# Tuning a nanobody against an HMA domain-containing protein

## The starting design

The starting design is a nanobody (VHH) modelled against an HMA domain-containing protein from Bacteroidota, possibly one domain of a larger chain. All structures and binding effects here are computed, not measured.

Target sequence: MQTLRFTTSINCGNCVRAVTPALNELAGAGNWQVDTAVPEKVLTVQSDKLTPEQVVAAVQEEGFEITEA

Starting binder: QVQLQESGGGLVQPGGSLRLSCAASGSTSRILLMGWYRQVPGKERELVATIFRKGATTFADSARGRFTISRGNAKNTVYLQMNNLKPEDTAVYYCWSFEGGDPGLETWGQGTQVTVSS

Folding the sequences together gives this model.
């Protein structure tokens, strides 16, 4: 089990709500978190199967900026 | 249960092209993404390319610009077009599917050999 970390533009509650269906389907509920209280808006994802590129693609499809941290 | 069948591998000269195909069958409605990994004996499998159900794609740096990935009309078949092949592309190429969720379910094909040699 690895923790993948990303800097994102997911900056508010509505943004988290918008990305939630995609991240739940991709990684599973409870296996990802967004910290909107920091300037970087850090997304973390716990997975032993996903690559950072796959997480990036999924988040970008929802309209948010994201880079691997 | 998902089954994956690869085809299209073979021997090709450097600079040549191959197109790999992967057909998914069985309970395919939950497949979120499909793609290709490759493995050289003695090394870990490495990502080559993936394609999401909605069409977004990812590529390893080694494949970017030379390979493309696409989906057939029925969405259960995925193609990897490999152009400008190099000897370092020699590997067993595995189709991979991922159903997402917790725990995510992945399925692997049996693999198809690609050999790039003069």
């Amino acid at each position: 089990m690895q923790t993948l970390r990303f800097t994102t533009s997911i900056n508010c509650g509505n943004c988290v709500r918008a990305v939630t269906p995609a991240l739940n389907e991709l990684a599973g509920a409870g296996n990802w978190q967004v910290d909107t209280a920091v300037p970087e808006k850090v997304l973390t994802v716990q997975s032993d199967k996903l690559t950072p590129e796959q997480v990036v693609a999924a988040v970008q499809e929802e309209g948010f900026e994201i880079t691997e941290a | 249960q998902v089954q994956l069948q690869e085809s299209g591998g073979g021997l090709v000269q450097p600079g040549g092209s191959l197109r790999l195909s992967c057909a998914a069958s069985g309970s395919t409605s939950r497949i979120l993404l499909m793609g290709w990994y490759r493995q050289v004996p003695g090394k870990e499998r490495e990502l080559v390319a993936t394609i999401f159900r909605k069409g977004a794609t990812t590529f390893a740096d080694s494949a970017r610009g030379r390979f493309t990935i696409s989906r057939g009309n029925a969405k259960n078949t995925v193609y990897l077009q490999m152009n400008n092949l190099k000897p370092e592309d020699t590997a067993v190429y595995y189709c991979w599917s991922f159903e997402g969720g917790d725990p995510g379910l992945e399925t692997w094909g049996q693999g198809t050999q690609v050999t790039v040699s003069s």

Numbering runs sequentially along each chain, not by an antibody scheme.

In the binder's CDR1, L32 rests against target E25 and L26. CDR2 lies along a target helix: F52 covers its Q54, A57 and A58, T58 meets its E53, and the A56 backbone hydrogen-bonds to its E61. Binder R53 forms a salt bridge with target E25.

In CDR3, W96 sits against target Q54, F98 against target K49 and L50, and E106 against that same K49. Hydrogen bonds join the G101 backbone to the target's E25 backbone, D102 to target N31, and the G104 backbone to target K49.

## G101R/G104D

Here's the takeaway for G101R/G104D: predicted binding deteriorates sharply. Both binder glycines make backbone hydrogen bonds, to target E25 and K49, and the mutant has no reliable pose. Added side chains may crowd or reshape the loop, though neither change is isolated.

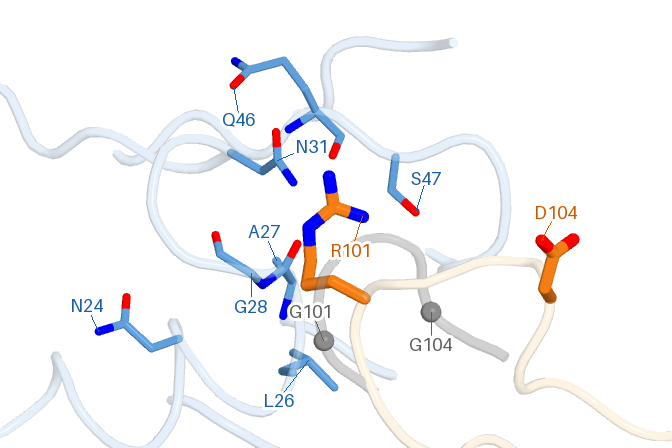
G101R/G104D laid onto the earlier pose, with old side chains gray, new ones orange, and target residues including N24, L26, N31 and Q46 blue. Throughout, dashed lines are the polar contacts of just the one model drawn; the text goes by what most predictions agree on, which may be fewer bonds.

## F52H/G100T/G101I/D102Y

Adding F52H/G100T/G101I/D102Y to the starting binder is predicted to make binding much weaker. A more polar ring replaces F52 against the target helix, while three consecutive CDR3 residues grow, including those bonded to target E25 and N31. The mutant cannot be placed with confidence, and any of these changes could be responsible.

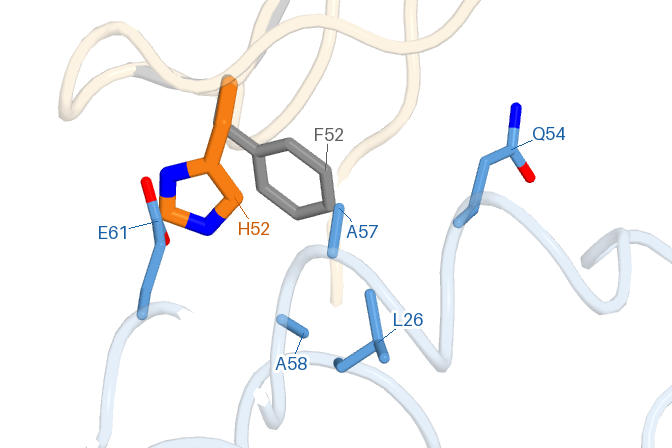
F52H laid onto the earlier pose, near target L26, Q54, A57, A58 and E61.

## R53S/F98Y

Two changes are made to the binder: R53S/F98Y. The predicted outcome is an improvement. Y98 still lies against target K49 and L50, and now also meets target L26 and hydrogen-bonds to its backbone. S53 gives up the salt bridge to target E25, and binder A56 loses its bond to target E61. Tyrosine's hydroxyl plausibly outweighs these losses, although the pair is judged together. This mutant becomes the running best.

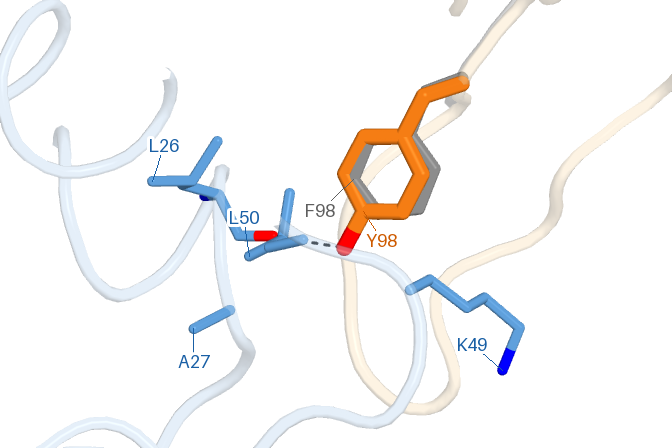
F98Y beside target L26, A27, K49 and L50.

## F52L/K54Y/A56Y/G104E

The F52L/K54Y/A56Y/G104E mutant's predicted affinity decreases steeply, and no dependable pose emerges. The ring at binder position 52 disappears, tyrosines replace residues that only graze the target's E61/E62 patch, and glutamate replaces the glycine bonded to target K49. Lost packing and crowding are both possible causes.

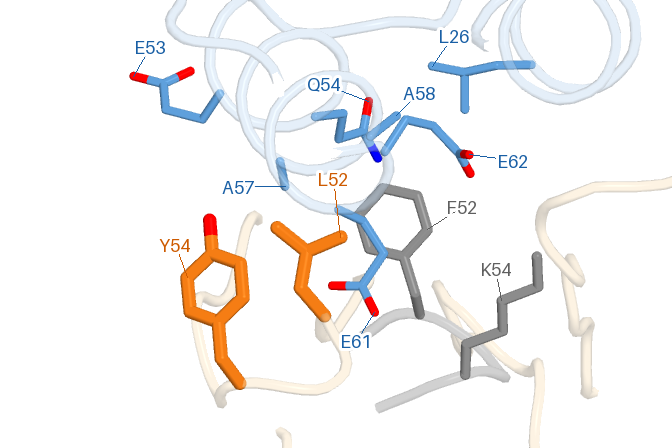
F52L/K54Y with target residues including Q54, A57, A58, E61 and E62.

## G100S/D102F

If G100S/D102F is tested, it should come out far behind the running best. Binder G100 only brushes target E25 and L26, while D102 hydrogen-bonds to target N31. A phenylalanine side chain cannot make that bond and may be too bulky here, but the mutant's placement is too uncertain to tell.

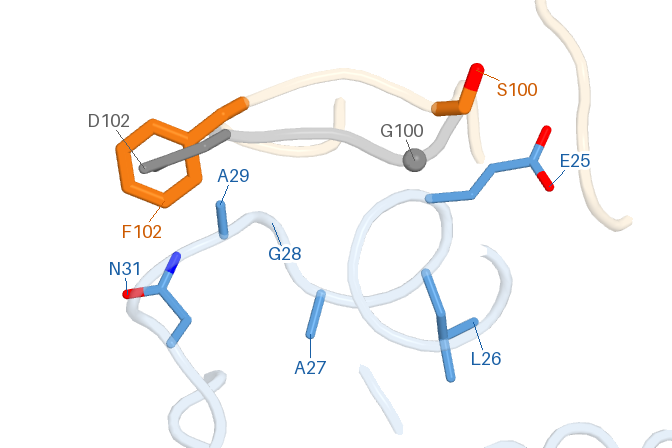
G100S/D102F near target E25 through A29 and N31.

## Y98T

Given Y98T, predicted binding drops sharply, leaving no trustworthy pose. This single change isolates binder position 98. Threonine keeps a hydroxyl, but is probably too short to reach the target's L26 backbone or fill the space beside target K49 and L50. Since phenylalanine holds a pose without any hydroxyl, the missing ring is the likelier cause.

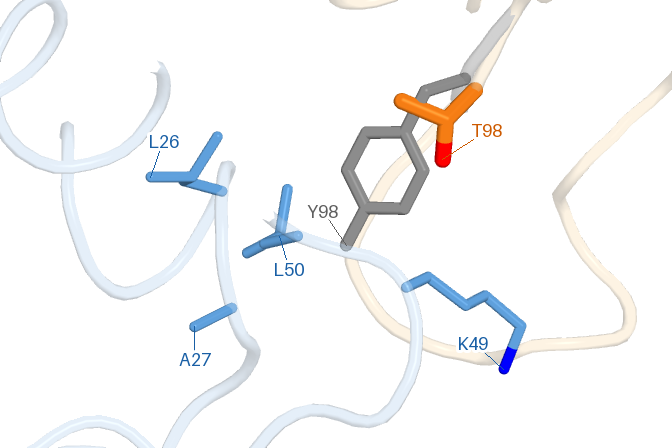
Y98T laid onto the earlier pose, beside target L26, A27, K49 and L50.

## T58D/E106D

The takeaway for T58D/E106D is that computed binding deteriorates greatly. Binder T58 rests on target E53, where an aspartate would bring like charges together. Shortening binder E106 may also pull it away from target K49. Without a settled pose for the mutant, both explanations remain inferences.

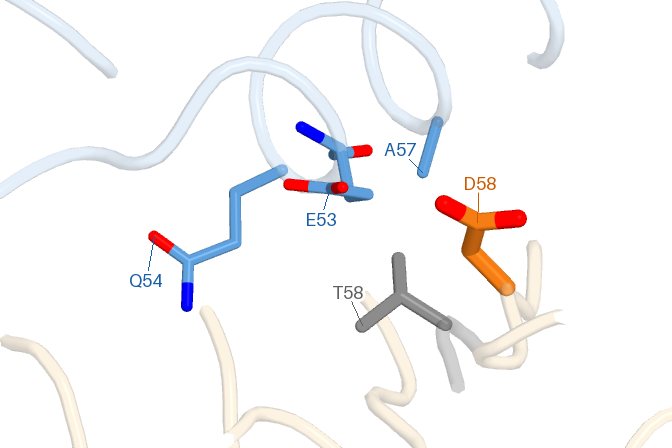
T58D beside target E53, Q54 and A57.

## A56S/G104A

Adding A56S/G104A is expected to make binding tighter. Where A56 only grazes target E61, S56 sits against it and forms a hydrogen bond. Binder T50 also gains a bond to target Q54. Meanwhile, A104 loses the backbone bond to target K49, and binder D102 loses its bond to target N31. The trade appears favorable overall, and both changes are carried forward.

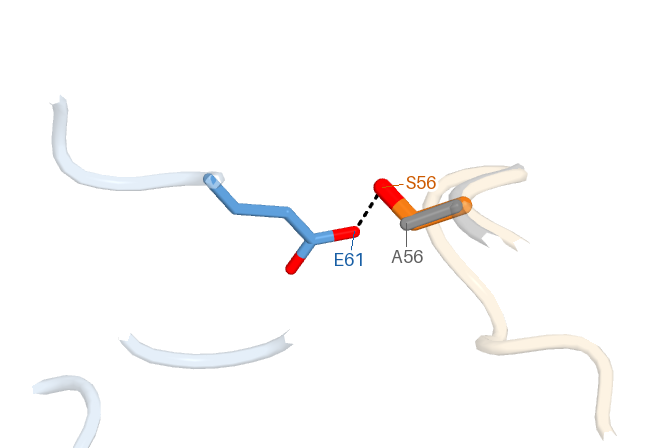
A56S beside target E61.

## S56A

One change is made to the binder: S56A. The predicted outcome is essentially no change. Alanine still lies against target E61, without the hydrogen bond. Binder T50 leaves target Q54, while binder T58 reaches it and F52 meets target L26. Serine therefore looks dispensable, which points to G104A as the source of the preceding gain. The running best keeps S56.

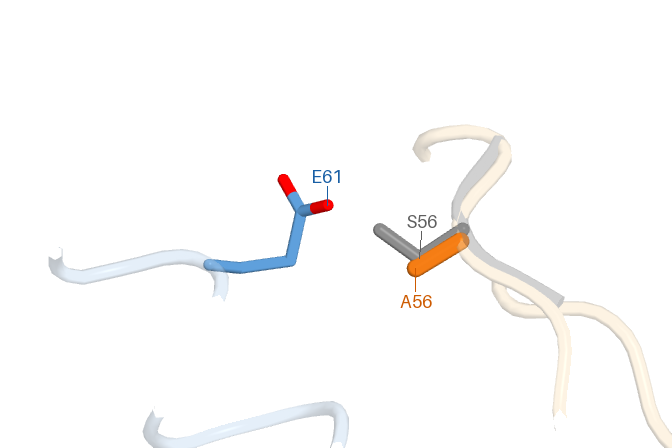
S56A beside target E61.

## T58V

The T58V mutant's modelled affinity increases. Valine resembles threonine in shape but has a methyl in place of the hydroxyl. It stays against target E53 and adds target Q54, although binder L47 loses touch with that glutamate. A nonpolar group probably suits the carbon stems of these polar side chains. V58 joins the running best.

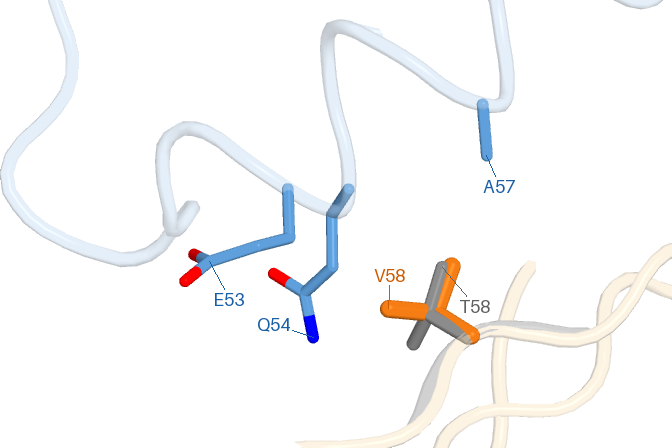
T58V beside target E53, Q54 and A57.

## L32G/G100Y/A104K/E106Y

If tested, L32G/G100Y/A104K/E106Y should fall far behind the running best. It removes the leucine covering target E25 and L26 and adds a large ring nearby. Around target K49, it introduces a positive charge and removes a negative one. No convincing pose results, and these effects cannot be separated.

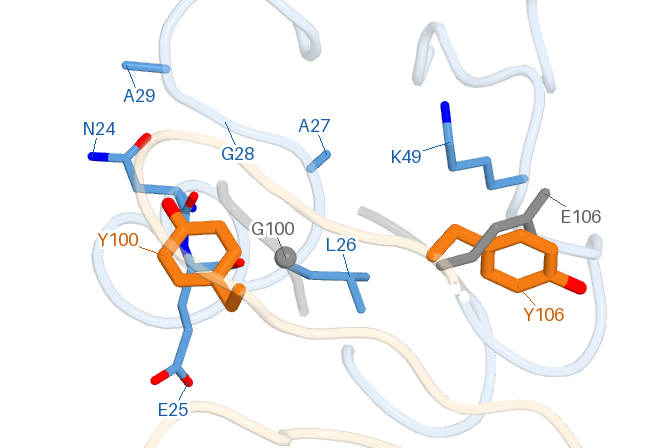
G100Y/E106Y laid onto the earlier pose, with target N24 through A29 and K49.

## K54H/W96T

With K54H/W96T, predicted binding drops steeply and the pose becomes uncertain. In the running best, K54 forms a salt bridge with target E62, and W96 lies against target Q54. Mostly neutral histidine is a poor substitute for lysine's charge, and threonine offers far less surface than tryptophan. Either loss could matter.

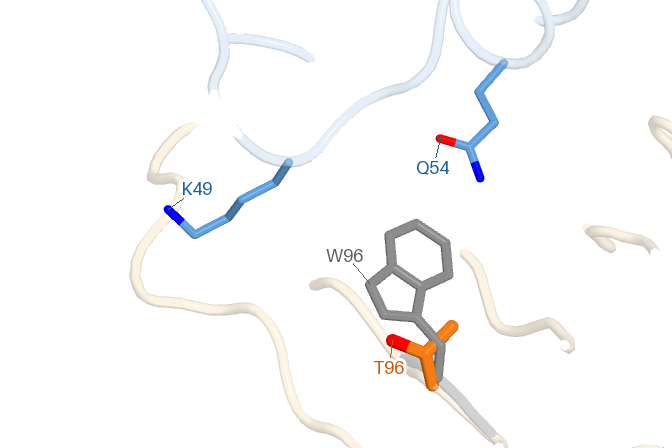
W96T laid onto the earlier pose, near target K49 and Q54.

## S56A in the V58 background

Here's the takeaway for S56A with V58 present: predicted binding holds steady. A56 keeps contact with target E61 without the hydrogen bond, and binder F52 again reaches target L26. The salt bridge from binder K54 to target E62 also disappears at little apparent cost, suggesting that W96T is the more damaging change in the previous mutant. The running best stays as it is.

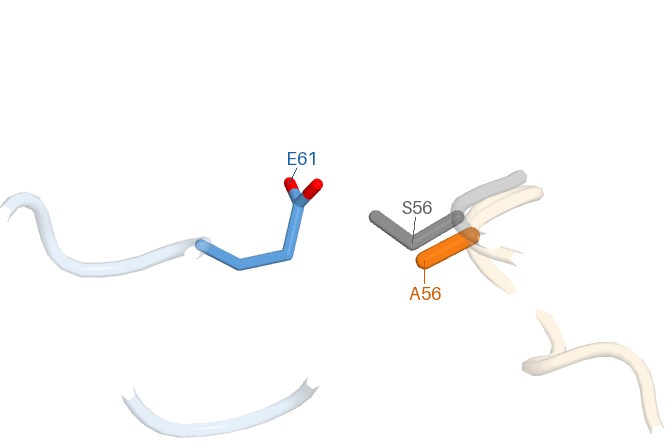
S56A next to target E61.

## F52N/G101Q

Adding F52N/G101Q is expected to make binding far weaker, with no reliable placement on the target. Small, polar asparagine probably cannot cover target Q54, A57 and A58 as the phenylalanine ring does. Glutamine may also hinder the close approach that lets binder G101 bond to the target's E25 backbone. Either change, or both, could be responsible.

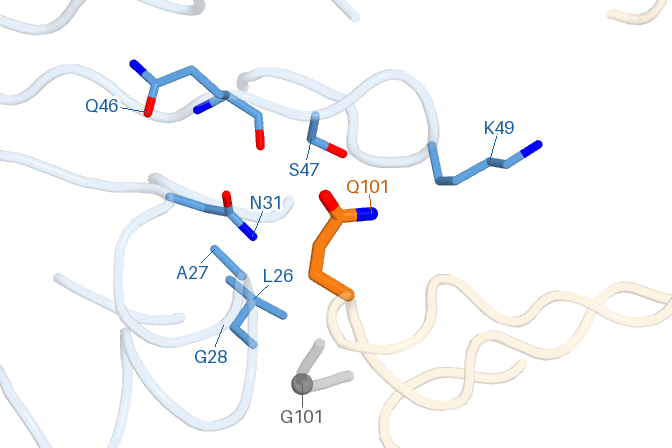
G101Q with target residues including L26, G28, N31, Q46 and K49.

## L33I/S56A/D102T/L105I

Four changes are made to the binder: L33I/S56A/D102T/L105I. The predicted outcome is an improvement. Binder L33 rests on target Q54, whereas I33 only skims target L26, L50 and Q54. Binder positions 102 and 105 stay at the fringe, near target N31 and K49 respectively. As with S56A alone, the bonds to target E61 and E62 go, and binder F52 gains target L26. These contacts do not explain the improvement. All four changes are carried forward.

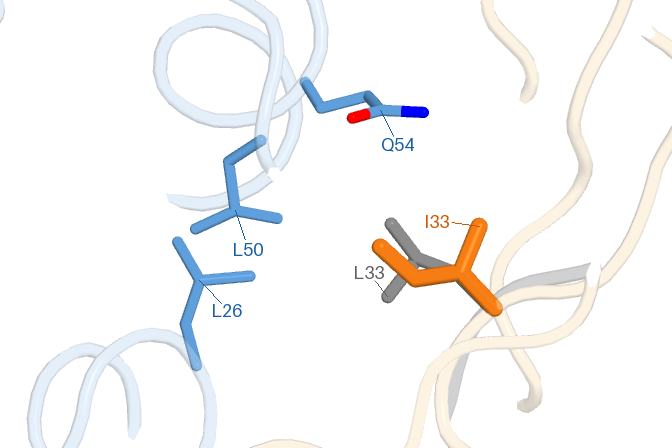
L33I beside target L26, L50 and Q54.

## I105V

The I105V mutant's predicted affinity is roughly maintained. Binder I105 only brushes target K49, and the shorter valine makes no consistent contact, so there is probably little to lose. The running best keeps I105.

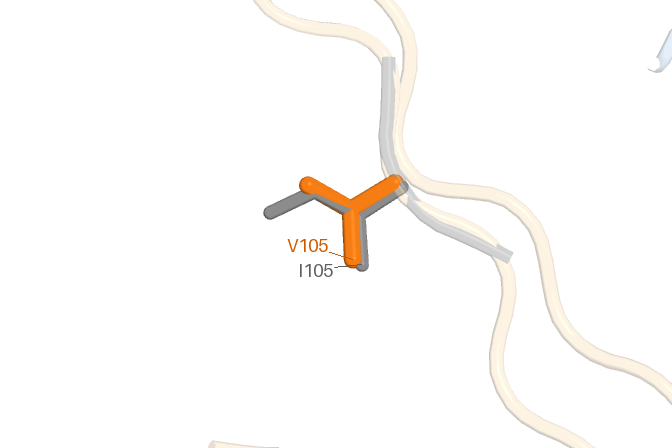
I105V, with no target residue close enough to be drawn.

## W96D

If W96D is tested, it is expected to land far behind the running best. A small, charged side chain replaces the broad ring against target Q54, and no dependable pose remains. This single change shows that binder position 96 matters and, alongside the earlier threonine mutant, suggests that it needs a large packing surface.

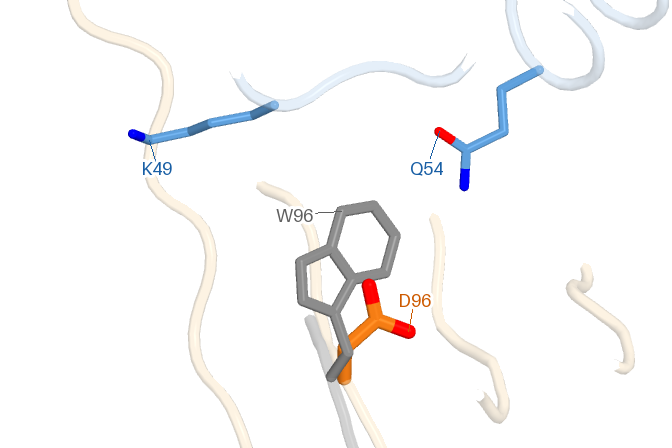
W96D near target K49 and Q54.

## The final design

The overall best carries L33I/R53S/T58V/F98Y/D102T/G104A/L105I, with position 56 back at its original alanine. It is predicted to bind far better than the starting design, and its interface is modelled with confidence.

Final binder: QVQLQESGGGLVQPGGSLRLSCAASGSTSRILIMGWYRQVPGKERELVATIFSKGATVFADSARGRFTISRGNAKNTVYLQMNNLKPEDTAVYYCWSYEGGTPAIETWGQGTQVTVSS

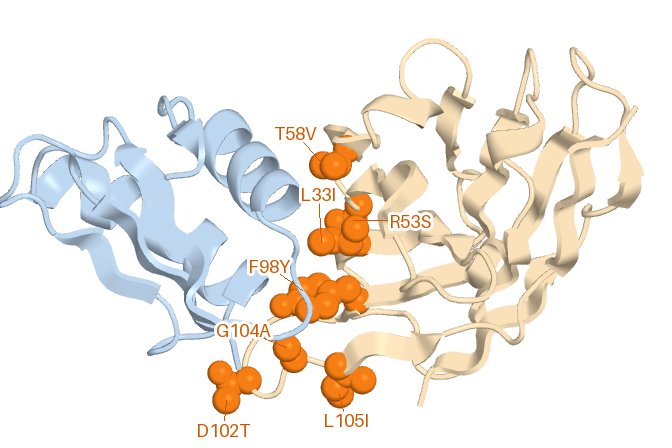
The whole final complex, with the target pale blue, the binder pale orange, and side chains that differ from the start as orange spheres.

## What this target wants from a binder

The predictions favor three aromatic binder residues. Y98 lies against target L26, K49 and L50 and hydrogen-bonds to the L26 backbone. W96 covers target Q54, and F52 spans target L26, Q54, A57 and A58. Single changes support the importance of positions 96 and 98, while F52 is only ever replaced alongside other changes.

Around these rings, the predictions favor nonpolar valine at binder position 58 and small alanine at 104, and accept alanine or serine at 56. The best design also keeps L32 against target E25 and L26, G101 bonded to the target's E25 backbone, T50 bonded to target Q54, and E106 against target K49, though none of these is changed alone. The salt bridges to target E25 and E62 appear dispensable.

The clearest thing to avoid is a small polar residue in place of the ring at binder position 96 or 98. Combined changes also argue, less directly, against bulky side chains at binder positions 100 to 102, a charge at 104, and an acidic residue at 58 facing target E53.